# Side-chain swaps in a nanobody against a Knr4/Smi1-like protein

The target is a Knr4/Smi1-like domain-containing protein from Bacillales.

Target sequence: MQSNQEVLTEARLQVFERIIGVQLPNHYRDFLLRYNGGYPKPYYFIISEGQGKGMVNIFYGIGGMYDNLDKKIDIFDDILNAGFLPIADDSGGNQICIGLTEKCFGNIYFGIHDEDTEDMDNMYFISENFKVFLENLYDDTEE

Starting nanobody, numbered sequentially along the chain: DVQLQASGGGSVQAGGSLRLSCVASQNLGSDSEIGWYRQVPGSQRERVALIFPKVELYAGSVEGRFTISRDNAKNSIYLQMNNLKPEDSAVYYCRAEGDSDYWGQGTQVTVSS

This is the structural model for those sequences.
Amino acid sequence: MQSNQEVLTEARLQVFERIIGVQLPNHYRDFLLRYNGGYPKPYYFIISEGQGKGMVNIFYGIGGMYDNLDKKIDIFDDILNAGFLPIADDSGGNQICIGLTEKCFGNIYFGIHDEDTEDMDNMYFISENFKVFLENLYDDTEE
Amino acid sequence: DVQLQASGGGSVQAGGSLRLSCVASQNLGSDSEIGWYRQVPGSQRERVALIFPKVELYAGSVEGRFTISRDNAKNSIYLQMNNLKPEDSAVYYCRAEGDSDYWGQGTQVTVSS
């Protein structure tokens, strides 16, 4: 049985990239190789002035863990087909995504998947890349 | 070159606590990524907890039970392990990543049921 949190190899990551047809953005790729998902602390981020704050529940990994990227691309194949990879959820099942197409490559978005619509109009730009996204996570009780 | 010295392992009963320490031979810098990993013989080394400058990241198997912390004045990082379970038994390694990748020598944790 695979462990929930085994260290991700370069070879295994390349298999996933072949499945989705694209090499992942460098900062996120490094995150997967070094950390392979997990629970962040702190976990709040700003969506927009109008939408307020969101939160990260868990970053997905590759492997045998319950919240894995292979499972998520099957569940959210509409998001993947639109050119985004779901990389984390919030407590309500909304998806934090990373852009895969040329015009949005590496950018971080928040998608309100389970509300009024499931199209691109519900993708909110959050950060320029995954590194900036992580650096901007904050603790609401200390802000 | 940075040298890391891990300590604090030992034997405890399930439900008990341990605190691991890792002392660096020099200041690691504010941008260093530091963490704890563990390995059971015959298995791959797995990530347990990591600390970025502002963000901690935990494996699901330890979330809510383990806490990573850093004391820059002592060039040290810690892993507080509470509510230990037999499946937490492993050799625990600290890792620091800066210009190069550095690993501690490991410290054994054994949890009896």

All structures and binding effects described here are computed, and none has been measured.

## 1. V55L and A59S

The starting nanobody is the first reference, and both swaps fall in its CDR2 loop. V55 rests against the target's P40 and L137, while A59 lies against the target's Q5.

The modelled interface improves, and this mutant becomes the reference. L55 keeps P40 and trades L137 for L134, while S59 only grazes the target's Q5 and Y39. Binder F52 loses contact with L134, and binder E97 stops packing against the target's R34. Leucine's longer reach may suit this nonpolar patch, though either swap could account for the gain.

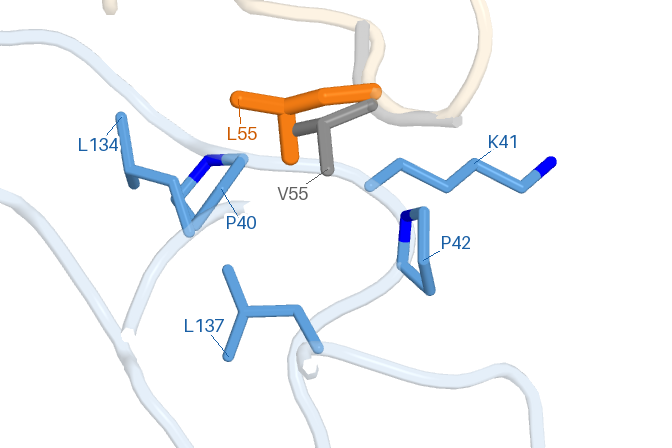
V55L near target P40, L134 and L137, with the old side chain gray, the new one orange and target residues blue. Dashes in these pictures mark polar contacts in a single prediction; the text counts only contacts that most of the models share.

## 2. K54W and E56Y

In CDR2, K54 brushes the target's P42 and E135, and E56 forms a backbone-to-backbone hydrogen bond with the target's K41.

This mutant underperforms badly in silico, and no reliable binding pose emerges. Both swaps replace a flexible, charged side chain with a bulky aromatic one. That could crowd the loop or remove useful attraction to E135 and K41.

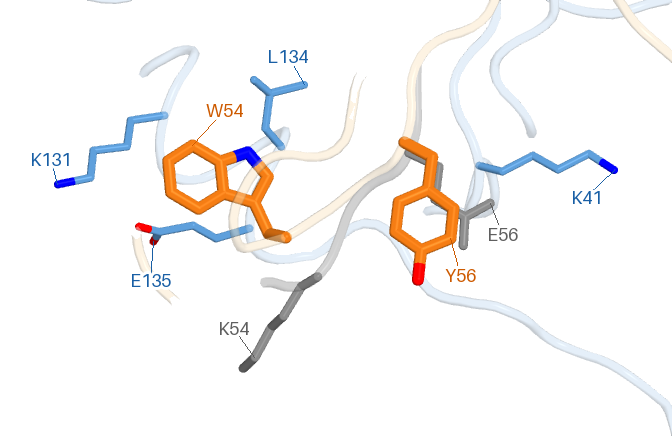
K54W and E56Y near target K41, K131, L134 and E135.

## 3. L50W and L57Q

Binder L50 leans on the target's Y35. L57, also in CDR2, nestles among the target's F31, Y35, G38 and P40.

The modelled interaction gets much weaker, and the nanobody cannot be placed with confidence. Tryptophan may be too large beside Y35, and glutamine brings a polar amide into a largely nonpolar pocket. Either could be enough.

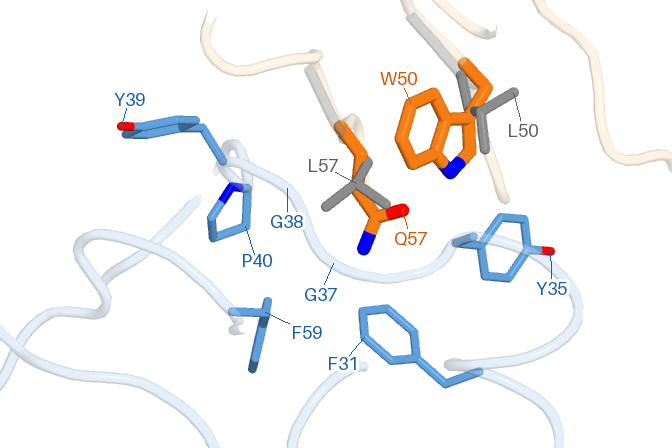
L50W and L57Q laid onto the reference pose, near target F31, Y35, G38 and P40.

## 4. F52A and P53G

Binder F52 sits against the target's Y35, while its CDR2 neighbor P53 has no lasting contact with the target.

The mutant is predicted to bind far more tightly and takes over as the reference. A52 only skims Y35, and G53 stays clear of the target, so new contacts do not explain the gain. Removing a large ring and a rigid proline may let CDR2 settle into a better shape.

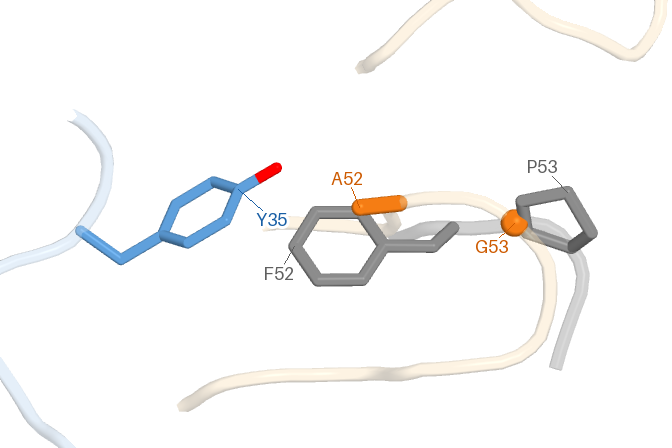
F52A and P53G beside target Y35.

## 5. L55G

The reference's L55 lies across the target's P40 and L134, and this swap removes its side chain entirely.

The modelled interface deteriorates sharply, leaving no dependable pose. As a lone swap, this shows that position 55 matters. Glycine probably leaves the nonpolar patch uncovered, and it may also loosen a loop that already has a glycine at 53.

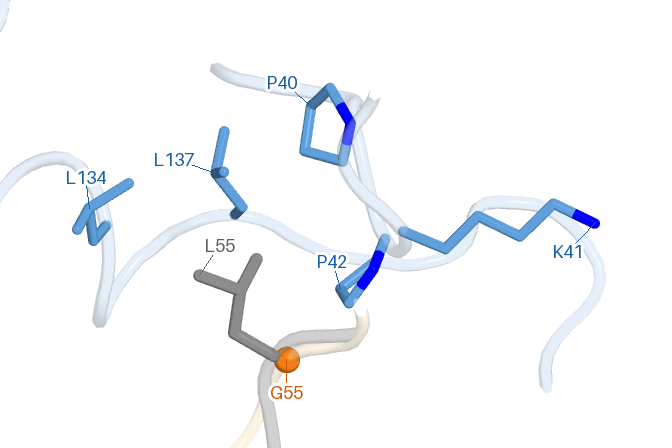
L55G laid onto the reference pose, near target P40, L134 and L137.

## 6. A52S and L57R

Binder A52 makes only glancing contact with the target's Y35. L57 is surrounded by the target's F31, Y35, G38, Y39 and P40.

Predicted binding is far weaker, with no convincing arrangement of the complex. Serine is a modest change, so suspicion falls on arginine, whose charge would be costly to bury in this pocket. That fits mutant 3, although neither mutant changes position 57 alone.

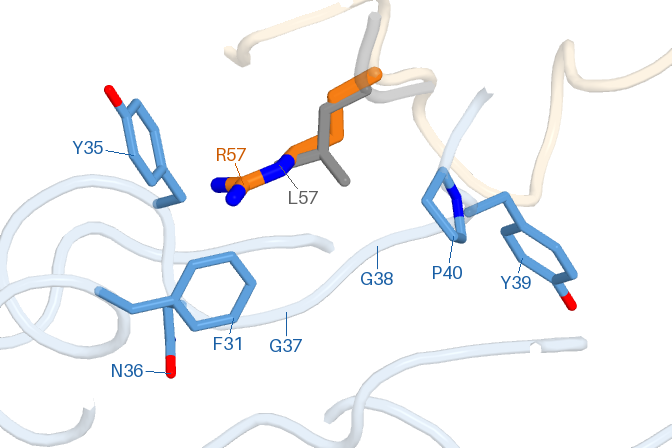
L57R laid onto the reference pose, near target F31, Y35, Y39 and P40.

## 7. L55M and Y58F

Binder L55 covers the target's P40 and L134. Y58 hydrogen-bonds through its backbone to the backbone of the target's Y39 and rests against the target's K41.

The mutant performs about as well as the reference in silico and is not kept. M55 holds L134 and reaches the target's F31 and Y35 in place of P40, while F58 preserves what tyrosine did. Elsewhere, binder R47 gains contact with the target's Q5, A52 moves against Y35, and L57 loses F31. Methionine seems a workable substitute for leucine, and the tyrosine hydroxyl appears dispensable.

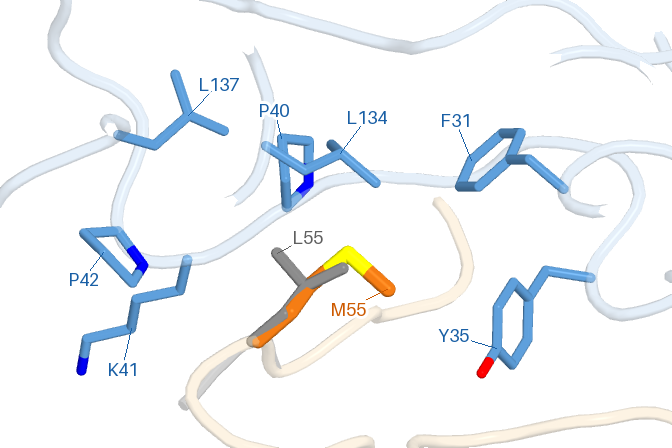
L55M near target F31, Y35, P40 and L134.

## 8. K54M and Y58I

In the current reference, K54 lies against the target's E135 and hydrogen-bonds to its backbone. Y58 pairs with the backbone of the target's Y39 and leans on K41.

The modelled interaction weakens greatly, and no trustworthy pose remains. Methionine lacks lysine's charged, hydrogen-bonding tip, while isoleucine replaces a flat ring with a side chain that branches next to the backbone. Both are plausible costs.

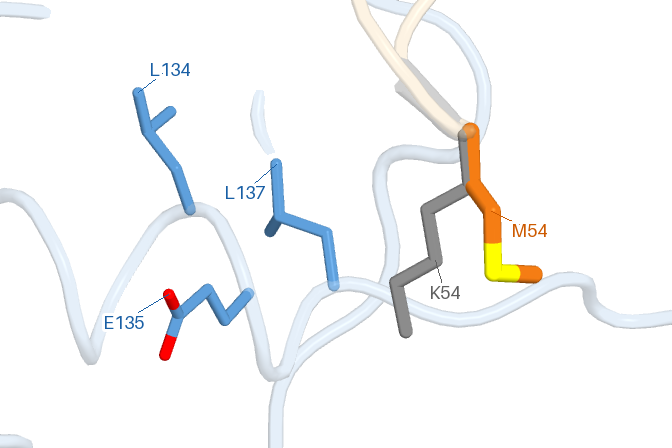
K54M near target L134, E135 and L137.

## 9. L55I and S59A

Binder L55 contacts the target's P40 and L134, and S59 grazes the target's Y39. The second swap restores the starting alanine.

The mutant falls far short of the reference in silico. I55 touches the target's L134 and L137 but loses P40, A59 still grazes Y39, and binder Q44 picks up the target's Q5. Losing P40 cannot be the whole explanation, since M55 does so without a net penalty. Isoleucine, like the starting valine, branches close to the backbone and may fit less well, but the lost serine could also matter.

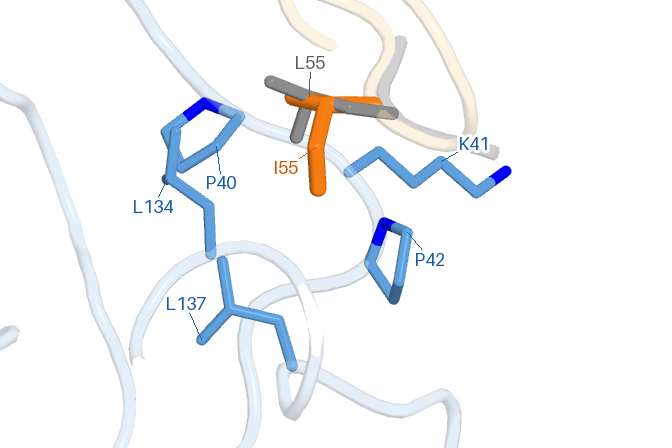
L55I near target P40, L134 and L137.

## 10. L57F and E97D

Binder L57 fills the pocket lined by the target's F31, Y35, G38, Y39 and P40. E97, in CDR3, forms a salt bridge with the target's R34.

This mutant is predicted to bind more weakly. F57 keeps F31, Y35 and P40 and reaches the target's F59, but gives up G38 and Y39. D97 makes no steady contact. Binder E33 loses its hydrogen bond to Y35 and L55 loses P40, although R47 gains Q5. The larger ring may push neighboring contacts out of place, and the shorter acid may contribute.

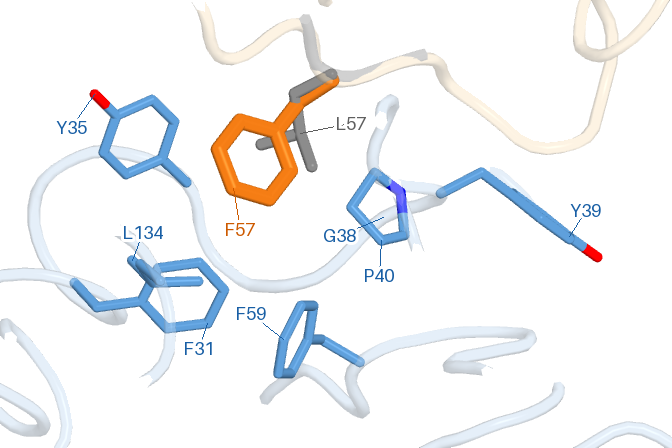
L57F near target F31, Y35, P40 and F59.

## 11. Y58P and S59R

Binder Y58 makes its backbone hydrogen bond with the target's Y39 and lies along K41, while S59 just reaches Y39.

The modelled interface deteriorates severely, and no pose is credible. Proline has no backbone NH to donate and restricts the chain's shape, so it probably disrupts the pairing with Y39. The much larger arginine could add crowding.

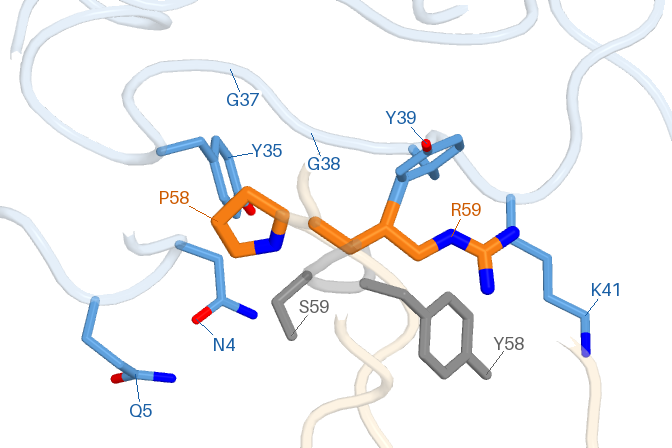
Y58P and S59R near target Q5, G38, Y39 and K41.

## 12. S32A

S32, in the binder's CDR1, has no persistent contact with the target.

Predicted binding is essentially unchanged, so the reference keeps serine. A32 also stays away from the target, which suggests that the hydroxyl adds little here.

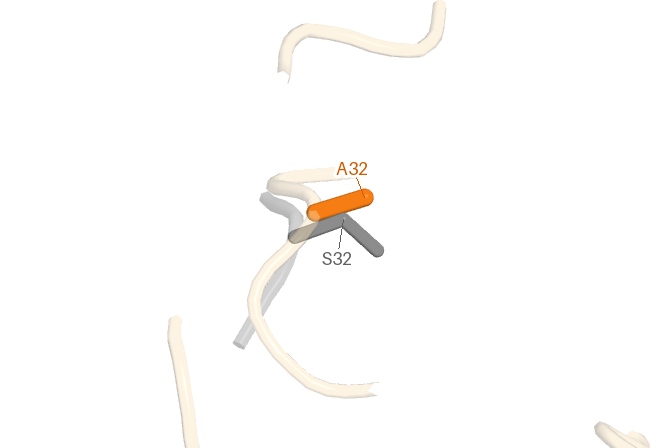
S32A, with no target residue close enough to be drawn.

## 13. I34V

Binder I34, also in CDR1, makes no steady contact with the target.

The modelled interaction gets stronger, and this mutant becomes the reference. V34 does not engage the target either, so the contacts offer no explanation. A slightly smaller side chain might adjust the nanobody's internal packing and with it the position of neighboring E33, but that is conjecture.

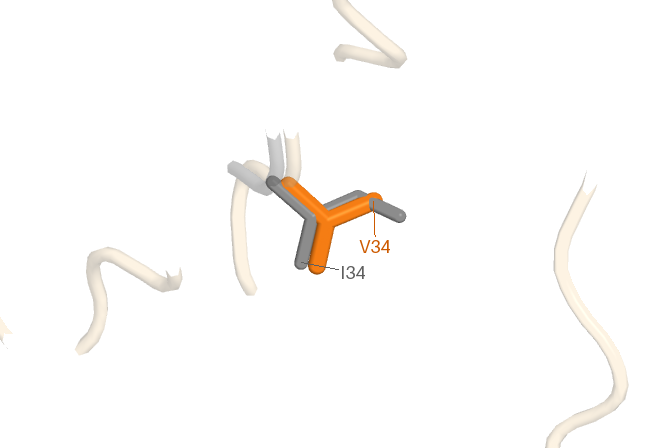
I34V, with no target residue near enough to show.

## 14. S32A

The S32 swap returns, now with V34 nearby. The serine still has no stable contact with the target.

Again the modelled interface is about the same, and the swap is left out. Alanine gains no contact, so position 32 seems indifferent to this small change in both settings.

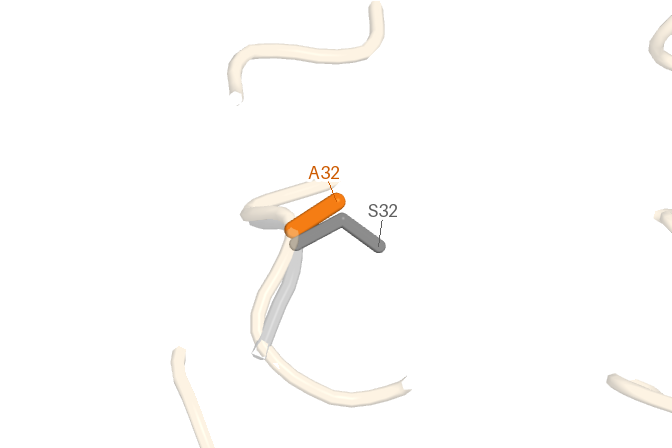
S32A in the V34 background, with no target residue in range.

## 15. E97D and S100R

In the binder's CDR3, E97 forms a salt bridge with the target's R34, while S100 has no regular partner on the target.

The mutant roughly matches the reference in silico, and neither swap is carried forward. D97 keeps the salt bridge this time, and R100 finds no steady contact. Aspartate can therefore reach R34 in this setting, which points toward L57F as the likelier problem in mutant 10.

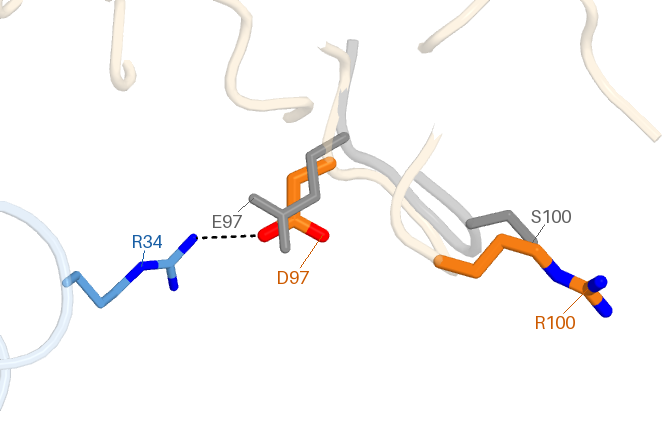
E97D and S100R with target R34.

## 16. G29F

G29 sits in the binder's CDR1 without any sustained contact with the target.

The modelled interaction holds about level, and the reference stands. F29 makes no lasting contact either, so the added ring probably lies too far from the interface to help.

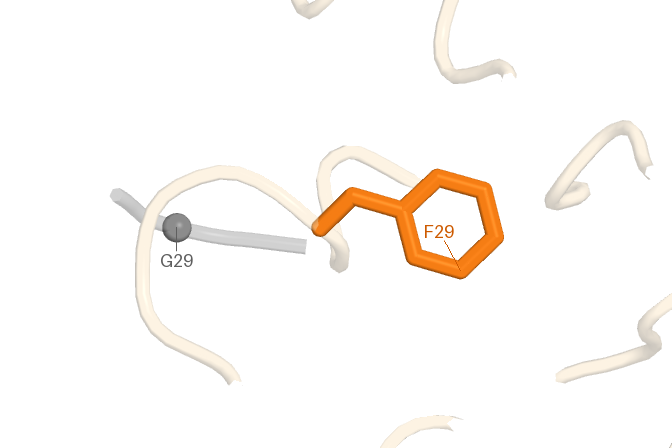
G29F, with the old binder laid onto the new pose and no target residue close enough to be drawn.

## 17. Y58H

In this reference, Y58's steady contact is its backbone hydrogen bond with the target's Y39.

The mutant is predicted to bind much more weakly. H58 retains that bond, so the contacts do not account for the loss, yet this lone swap shows that the side chain matters. Since phenylalanine is tolerated in mutant 7, a larger, less polar ring may support the loop better or sit more comfortably near the target's K41.

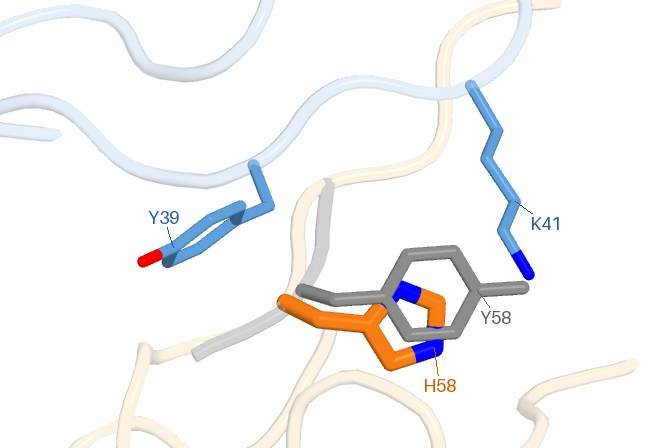
Y58H near target Y39 and K41.

## 18. G98D

Binder G98 follows E97 in CDR3 and has no consistent contact with the target.

Predicted binding hardly moves, and the swap is not adopted. D98 forms no steady interaction, suggesting that an extra acid next to E97 is of little use unless it can reach a partner.

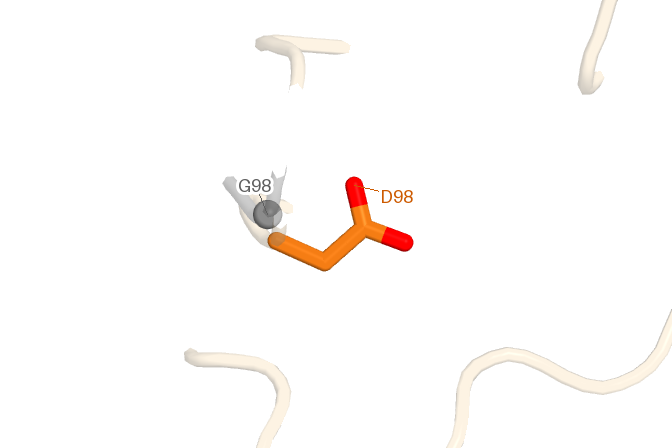
G98D, with no target residue near enough to appear.

## The final design and what the target wants

The best design is mutant 13, which carries I34V, F52A, P53G, V55L and A59S. It is predicted to bind far more tightly than the starting nanobody, with a confidently modelled interface.

Final sequence: DVQLQASGGGSVQAGGSLRLSCVASQNLGSDSEVGWYRQVPGSQRERVALIAGKLELYSGSVEGRFTISRDNAKNSIYLQMNNLKPEDSAVYYCRAEGDSDYWGQGTQVTVSS

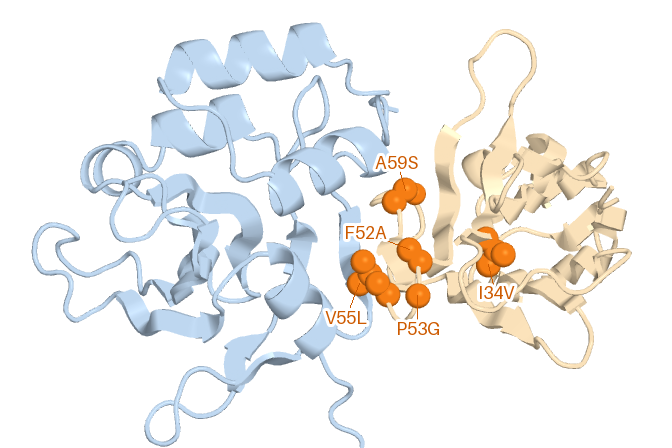
The final complex, with the target pale blue, the binder pale orange and the side chains that differ from the start shown as orange spheres.

The predictions favor an interface built around CDR2, with medium-sized nonpolar side chains. Binder L57 fits among the target's F31, Y35, G38 and P40, L50 rests on Y35, and L55 covers P40 and L134. Methionine appears acceptable at 55, whereas glycine is strongly disfavored and isoleucine is suspect. Every mutant that replaces L57 fares worse, though each carries a second swap.

Beside these, the backbones of binder E56 and Y58 hydrogen-bond to those of the target's K41 and Y39. Position 58 also appears to need tyrosine or phenylalanine, since histidine underperforms even with the bond intact.

Polar and framework contacts complete the modelled site. Binder E33 and E97 form salt bridges with the target's R34, favoring acids there, and aspartate can serve at 97. E33 also hydrogen-bonds to the target's Y35, R47 bonds to that residue's backbone, and E63 lies against the target's Y39.

The predictions further favor the small A52 and G53 as a pair, and valine at binder position 34, while the swaps tried at 29, 32, 98 and 100 offer no gain. On the weaker evidence of paired swaps, they argue against polar or oversized residues at 57, proline or isoleucine at 58, bulky aromatics at 50, 54 and 56, and giving up the lysine at 54.